# Shaping a nanobody against a four-helix bundle

Our target was a four-helix bundle protein from a Gemmatimonadaceae bacterium. The site was largely helical, with some adjoining loop, and it mixed hydrophobic side chains with charged ones.

Target sequence: MADFKKLLVWQKAHATALDAHRIGGRIRGANHSTLRHQIIKSAMSVPANIVEGSGHQSAREFSRFLRMALNSTTELEYQILTAKDLRVLPESGSLTLLSQIIEVRKMIYGLMRYLSSRAAAGEKPENPRATRLN

Starting nanobody: QVQLQESGGGLVQAGGSLRLSCAASGSSDSILAGGWYRQAPGKQREFVAISVVKLTLYAGSVKGRFTISRDNAKNTVYLQMNSLEPEDTAVYYCNVLYYSDEYWGQGTQVTVSA

In silico complex, binder last:
């Protein structure tokens, strides 16, 4: 199994992305095609950025990709709320997705906080751990 | 509620080794990250090591001597401490990240005699 598949935050983000893709794909009408596309794109970006970040050996690089994943959760939240308010998604499905997005966002933010002060420690000139990048 | 239990501390002569363990209980979910910190008398708690996915980071003072590892099946974080020196004497605290929250253990004493 690829290492990122063992990450709980990725597992939750992946499940959310699949649900958003399924539900967003049900949006009908040519006048909503941009919203449908944006939902699917934002949803897939969350786990993709987590995967990309998890492959780096630097806390700073990992945190940078986690920030991009975090930003994608905000875009997705807006797009789901918009689709709900336009009544092009069912309310129950929208509320379930919003709850999932919030959970994933909290986990991403927790990881970013956990990494932030440790990244500073790894950069000290007399601390070559940052330069032992395997 | 998540609870952490450290073990493996004790008294050891300089040059010796100890293996610290930190077992997380109260949740079946995997930890997202784990780490070790230490506090010597009269000093502030300092970072020792963390493990997040494949990323490991060590304080400069312990590099090459300490190795952090995790067993996700047992929700346990380990710290293998080799070539111990008297300045490693401290209370060692484990720390884990579940979801968005950090949890701390009660600490285990490590004493390295000359």
């Amino acid at each position: 199994m690829a290492d990122f598949k063992k990450l709980l935050v990725w597992q939750k983000a992946h499940a959310t992305a699949l649900d958003a893709h399924r539900i967003g794909g049900r949006i009908r009408g040519a006048n909503h095609s941009t919203l449908r596309h944006q939902i699917i794109k934002s949803a897939m970006s969350v786990p993709a950025n987590i995967v990309e970040g998890s492959g780096h050996q630097s806390a700073r690089e990992f945190s940078r990709f986690l920030r991009m994943a975090l930003n994608s959760t905000t875009e997705l939240e807006y797009q789901i709320l918009t689709a709900k308010d336009l009544r092009v998604l069912p309310e129950s499905g929208s509320l379930t997705l919003l709850s999932q997005i919030i959970e994933v966002r909290k986990m991403i933010y927790g990881l970013m906080r956990y990494l932030s002060s440790r990244a500073a420690a790894g950069e000290k000139p007399e601390n070559p751990r940052a330069t032992r990048l395997n | 509620q998540v609870q952490l239990q450290e073990s493996g501390g004790g008294l050891v002569q300089a040059g010796g080794s100890l293996r610290l363990s930190c077992a997380a209980s109260g949740s079946s979910d995997s930890i997202l990250a784990g780490g070790w910190y230490r506090q010597a008398p009269g000093k502030q708690r300092e970072f020792v090591a963390i493990s997040v996915v494949k990323l490991t980071l060590y304080a400069g003072s312990v590099k090459g001597r300490f190795t952090i590892s995790r067993d996700n099946a047992k929700n346990t974080v380990y710290l293998q401490m080799n070539s111990l020196e008297p300045e490693d004497t401290a209370v060692y605290y484990c720390n884990v990240l579940y979801y968005s929250d950090e949890y701390w253990g009660q600490g285990t004493q490590v004493t390295v005699s000359a």

Residues are numbered sequentially along each chain, without an antibody scheme. At the outset, the nanobody's CDR1 loop lay near target Leu8, CDR2 near Phe62, and CDR3 along the helix bearing Met107. All three reached target Tyr114, while the framework met Arg118.

Each step made a mutation in the parent, meaning the best nanobody up to that point. Every structure, gain, loss and unchanged result described here was computed rather than measured.

## Step 1: Gly35Met

We begin in CDR1, where Gly35 made a backbone hydrogen bond to target Tyr114. Methionine here was predicted to destabilize the complex. The variant could not be placed reliably, perhaps because there was little room for a side chain.

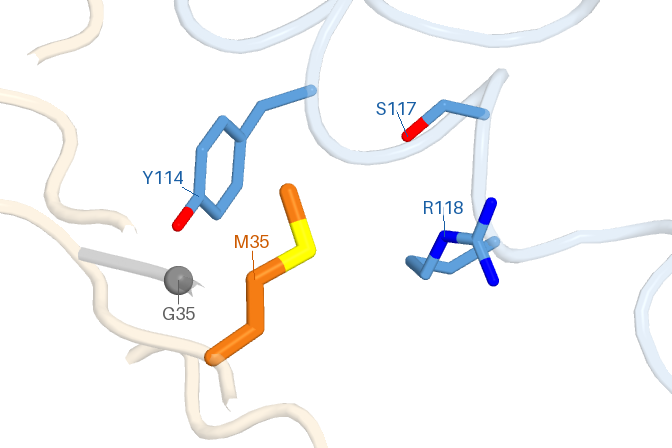
Gly35Met, with the old residue in gray, the new one in orange, and target Tyr114, Ser117 and Arg118 in blue. Throughout, dashed lines are the polar contacts of just the one model drawn; the text counts only contacts that most of the models share.

## Step 2: Ser30Ile

Binder Ser30, which only grazed target Leu8, became isoleucine. The calculation favored this mutation, giving us a new parent. Ile30 rested against target Lys6, and the nanobody shifted, bringing its Tyr98 to target Leu8 and its Tyr99 to Lys12. Either the added nonpolar surface or the repositioning may have helped.

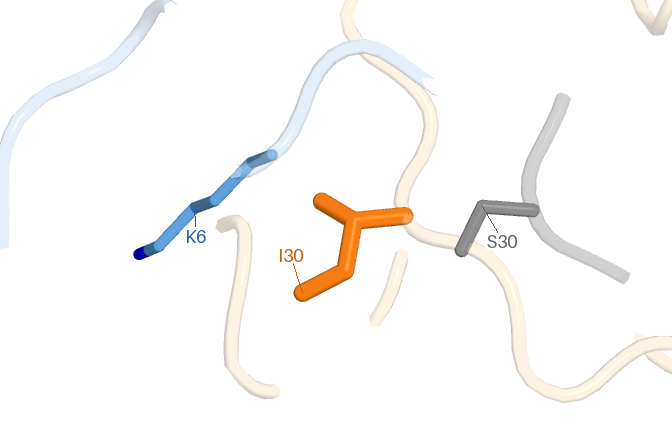
Ser30Ile beside target Lys6.

## Step 3: Leu97Glu

In CDR3, glutamate replaced Leu97, which lay against target Gly110, Leu111 and Tyr114. This was predicted to be severely damaging, and no dependable binding arrangement emerged. Burying a charge on that nonpolar patch was probably costly.

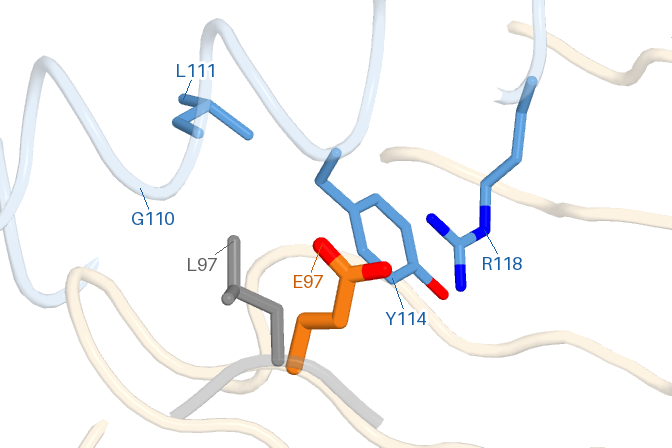
Leu97Glu overlaid on the parent's pose, with target Gly110, Leu111, Tyr114 and Arg118.

## Step 4: Leu97Ile

What about isoleucine on those same target residues? It was disfavored by the calculation, though less heavily. Ile97 still touched target Gly110 and Tyr114 but missed Leu111, and binder Gly35 lost its hydrogen bond. Leucine's shape apparently mattered along with its hydrophobicity.

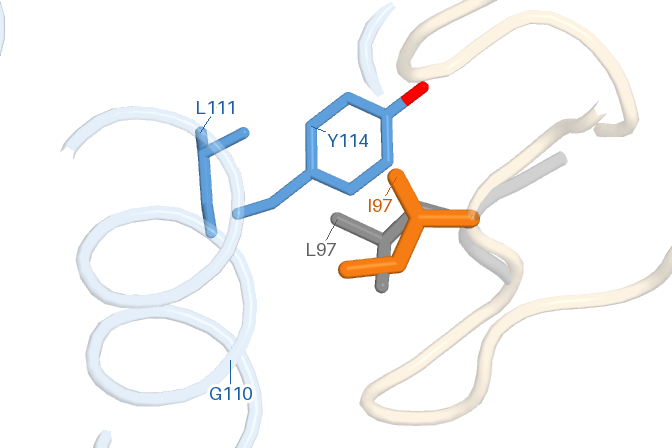
Leu97Ile among target Gly110, Leu111 and Tyr114.

## Step 5: Tyr98Glu

Next door, binder Tyr98 leaned on target Leu8. Changing it to glutamate was predicted to destabilize the complex greatly. Glu98 found no lasting partner, and binder Tyr99 and Ser100 lost target Lys12 and Lys106, respectively, suggesting a disturbance along the loop.

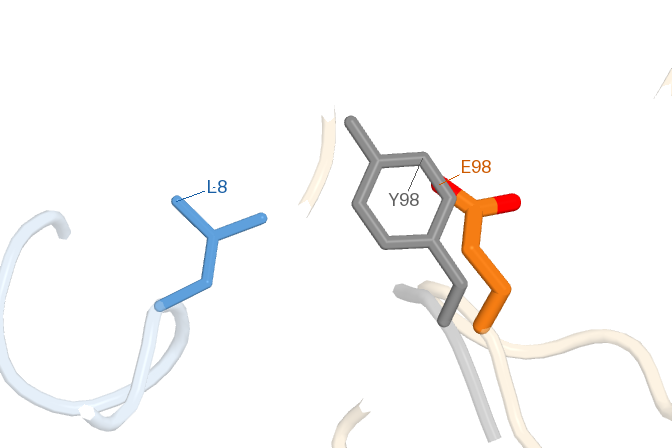
Tyr98Glu near target Leu8.

## Step 6: Tyr98Phe

Phenylalanine removed only the hydroxyl from that tyrosine beside target Leu8. The mutation was predicted to be harmful, so tyrosine stayed. Phe98 made no steady contact, and binder Tyr99 again lost target Lys12. The hydroxyl may have helped position the loop, although no hydrogen bond to the target accounted for this.

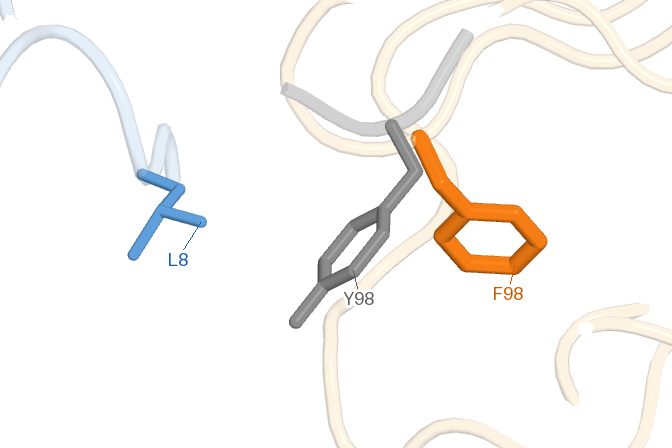
Tyr98Phe near target Leu8.

## Step 7: Gly34Tyr

Back in CDR1, tyrosine replaced Gly34, which just brushed target Tyr114. This was predicted to be advantageous and was carried forward. Yet Tyr34 also scarcely touched Tyr114, and binder Asn95 lost a hydrogen bond to target Arg118. The contacts did not explain the gain.

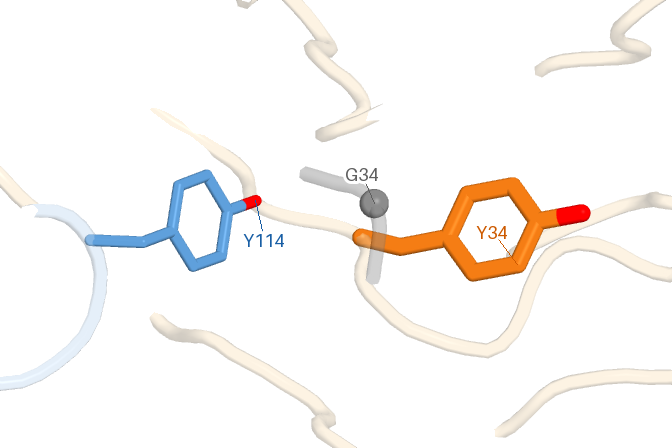
Gly34Tyr alongside target Tyr114.

## Step 8: Ile50Glu

Ile50 in CDR2, which rested on target Arg118, became glutamate. The calculation strongly disfavored the change and yielded no trustworthy pose. Despite the nearby positive charge, this position probably needed nonpolar packing against arginine's long side chain.

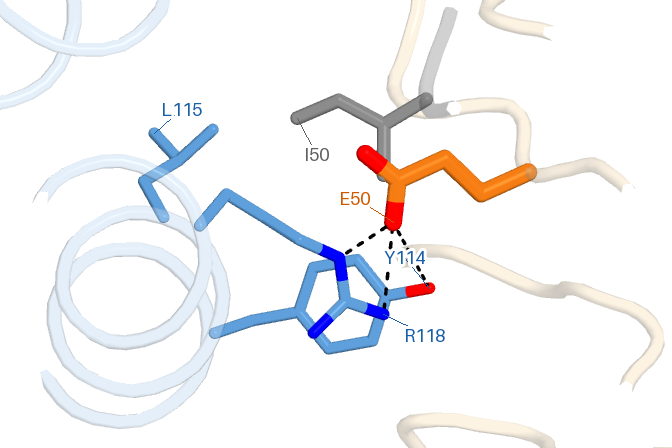
Ile50Glu with target Tyr114, Leu115 and Arg118.

## Step 9: Leu32Gln

Binder Leu32 now sat against target Lys6 and Leu7. Glutamine in its place was predicted to be damaging. Gln32 moved to target Leu8 and Val9 and hydrogen-bonded to the Val9 backbone, while binder Tyr98 lost Leu8. One neutral hydrogen bond may have been too little to repay the lost leucine packing.

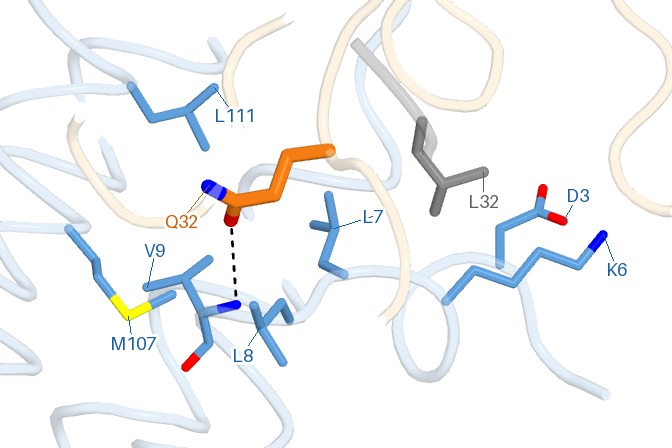
Leu32Gln amid target residues including Lys6, Leu7, Leu8 and Val9.

## Step 10: Val52Ser

Serine replaced Val52, a CDR2 residue nestled against target Tyr114 and Leu115. A large destabilization was predicted, and the nanobody's placement became uncertain. A small polar group was presumably a poor cover for this hydrophobic surface.

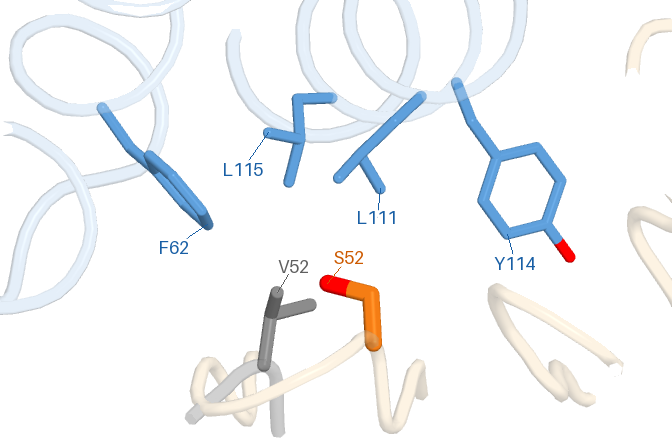
Val52Ser facing target Phe62, Leu111, Tyr114 and Leu115.

## Step 11: Leu32Lys

Binder Leu32, still on target Lys6 and Leu7, was changed to lysine. The calculation disfavored it. Lys32 held no persistent contact, and binder Ile30 lost target Lys6. A positive charge may have been unwelcome so near that target lysine.

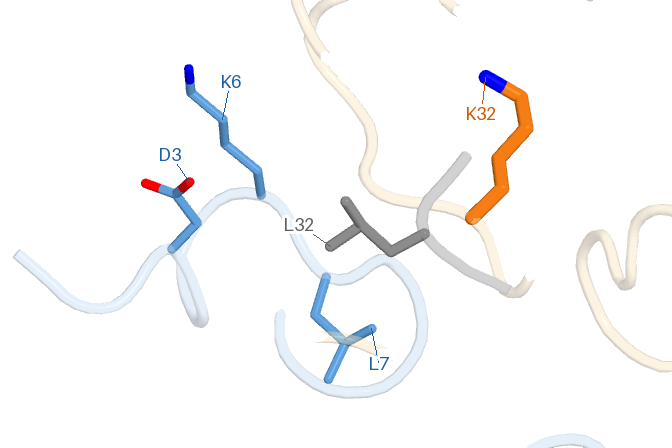
Leu32Lys near target Asp3, Lys6 and Leu7.

## Step 12: Tyr99Trp

Tyr99 in CDR3 spanned target Leu8, Lys12 and Met107. Enlarging it to tryptophan was predicted to be harmful. Trp99 kept those partners and added target Glu103, so the contacts alone offered no explanation.

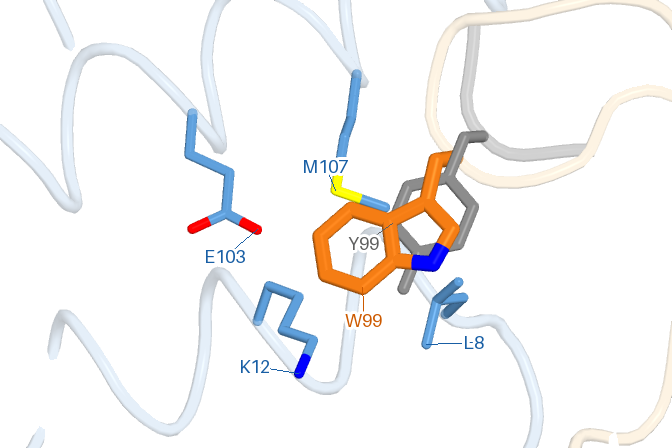
Tyr99Trp with target Leu8, Lys12, Glu103 and Met107.

## Step 13: Asn95Lys

Binder Asn95 both touched and hydrogen-bonded to target Tyr114. Lysine here was predicted to be highly damaging. The packing remained but the bond vanished, and binder Ile30, Val52 and Val53 lost contacts too. A long, charged side chain probably fitted badly where a short amide had served.

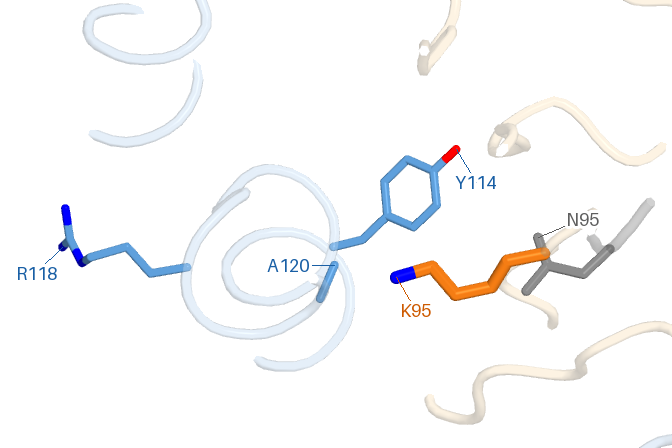
Asn95Lys with target Tyr114, Arg118 and Ala120.

## Step 14: Leu32Asp

Aspartate was next to replace binder Leu32 against target Lys6 and Leu7. It was predicted to stabilize the complex, and this design became the parent. Asp32 touched target Leu7 and Leu8 and hydrogen-bonded to the backbones of Leu8 and Val9.

Those two residues began a helical stretch, where exposed backbone NH groups typically welcome a negative charge. Such helix capping could explain why aspartate outperformed neutral glutamine and positive lysine. Binder Val53 lost target Phe62 in all three variants, so that loss did not distinguish them.

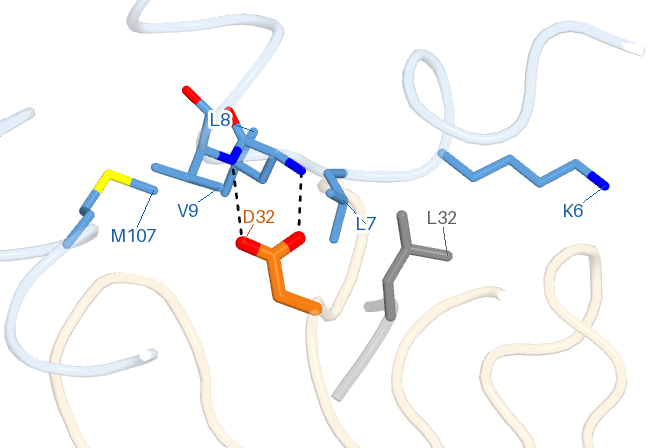
Leu32Asp, with the old binder overlaid on the new pose, beside target Lys6, Leu7, Leu8, Val9 and Met107.

## Step 15: Leu97Trp

Tryptophan took the place of binder Leu97 over target Gly110, Leu111 and Tyr114. The calculation heavily disfavored it and found no convincing arrangement. The ring was probably too bulky, consistent with a snug nonpolar site that had also resisted glutamate and isoleucine.

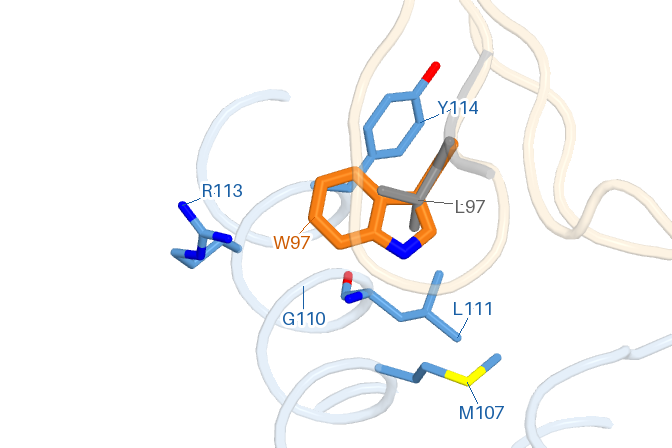
Leu97Trp overlaid on the parent's pose, with target Met107, Gly110, Leu111, Arg113 and Tyr114.

## Step 16: Tyr58Leu

Binder Tyr58, which had no regular partner on the target, became leucine. The mutation was predicted to be tolerated, with essentially no change, and the parent was retained. Leu58 merely skimmed target Gly122, suggesting a peripheral position.

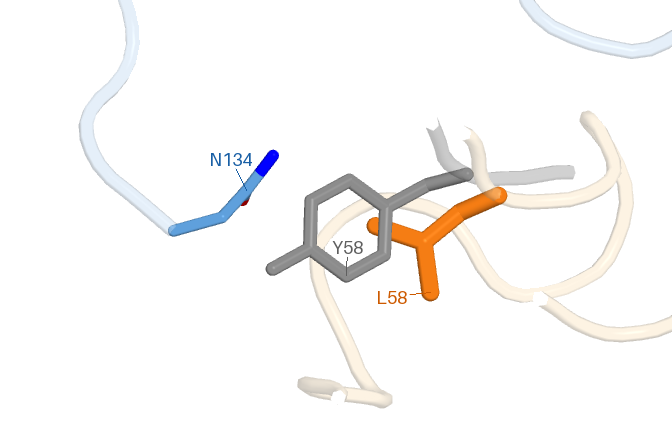
Tyr58Leu shown with target Asn134.

## Step 17: Lys54Tyr

Lys54 in CDR2 lay against target Asp3 and formed a salt bridge with it. Substituting tyrosine was predicted to be very harmful. Tyr54 touched target Met1 and Asp3 and made a backbone hydrogen bond to Gln57, but these apparently could not replace the charge pair.

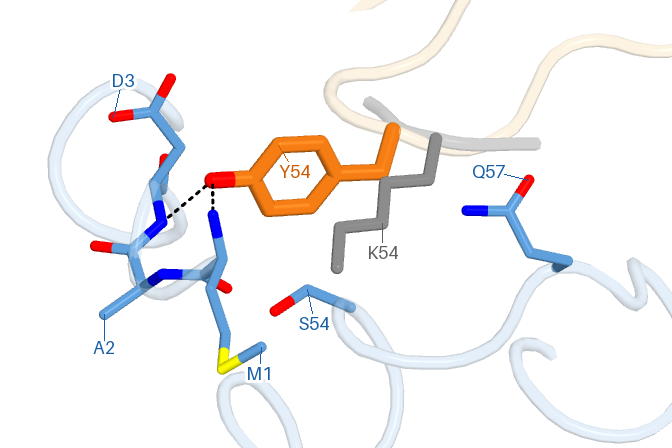
Lys54Tyr among target Met1, Ala2, Asp3, Ser54 and Gln57.

## Step 18: Ala33Gly

Binder Ala33, in contact with target Tyr114, was trimmed to glycine. This was predicted to be helpful and was kept. Gly33 hardly reached Tyr114, but binder Val52 gained target Leu111 and Tyr114, and binder Lys54 gained target Gly55. Removing the methyl group may have let CDR2 settle closer.

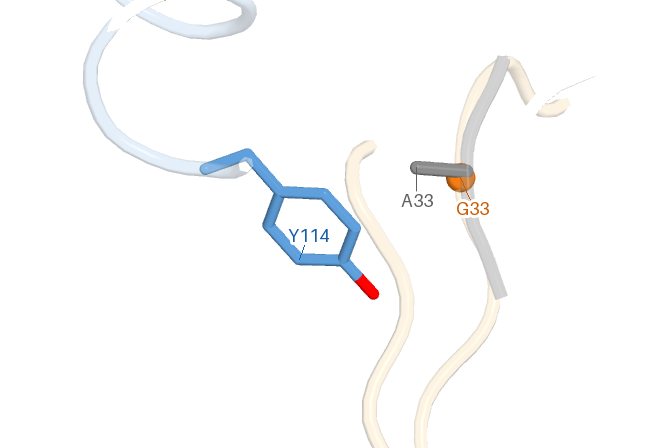
Ala33Gly beside target Tyr114.

## The resulting design

The best design carried Ser30Ile/Leu32Asp/Ala33Gly/Gly34Tyr, all in CDR1, and the calculation strongly favored it over the starting nanobody.

Final sequence: QVQLQESGGGLVQAGGSLRLSCAASGSSDIIDGYGWYRQAPGKQREFVAISVVKLTLYAGSVKGRFTISRDNAKNTVYLQMNSLEPEDTAVYYCNVLYYSDEYWGQGTQVTVSA

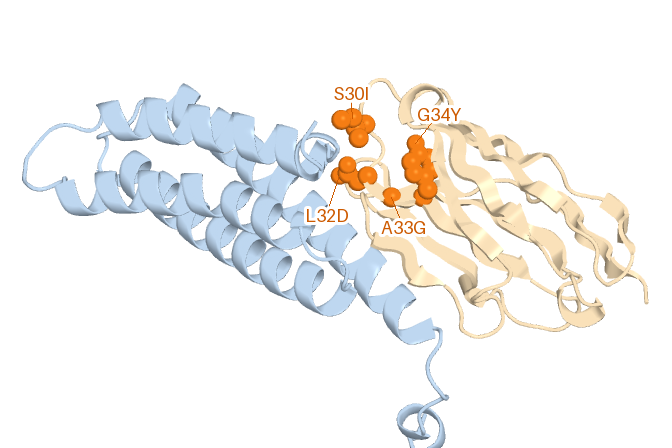
The final complex, with the target in pale blue, the binder in pale orange, and side chains that differ from the start as orange spheres.

## What this target wanted

The confidently modelled final interface centered on target Tyr114 and its neighbors. Here the predictions favored well-fitted aliphatic side chains at binder Ile50, Val52 and Leu97, a short hydrogen-bonding amide at Asn95, and glycine at positions 33 and 35. Binder Tyr37, Phe47 and Glu102 engaged target Arg118 through a hydrogen bond, packing and a salt bridge, respectively, although none was varied.

Toward the target's amino terminus, the calculation favored a binder with nonpolar Ile30 against Lys6, Asp32 bonding to the backbone of Leu8 and Val9, and positive Lys54 opposite Asp3. It also preferred tyrosine at binder positions 34, 98 and 99, for less evident reasons.

The predictions argued against putting charged or polar groups on the central hydrophobic contacts, enlarging binder positions 35, 95 and 97, or giving up the salt bridge to target Asp3. The one favored new charge sat where target backbone could receive it.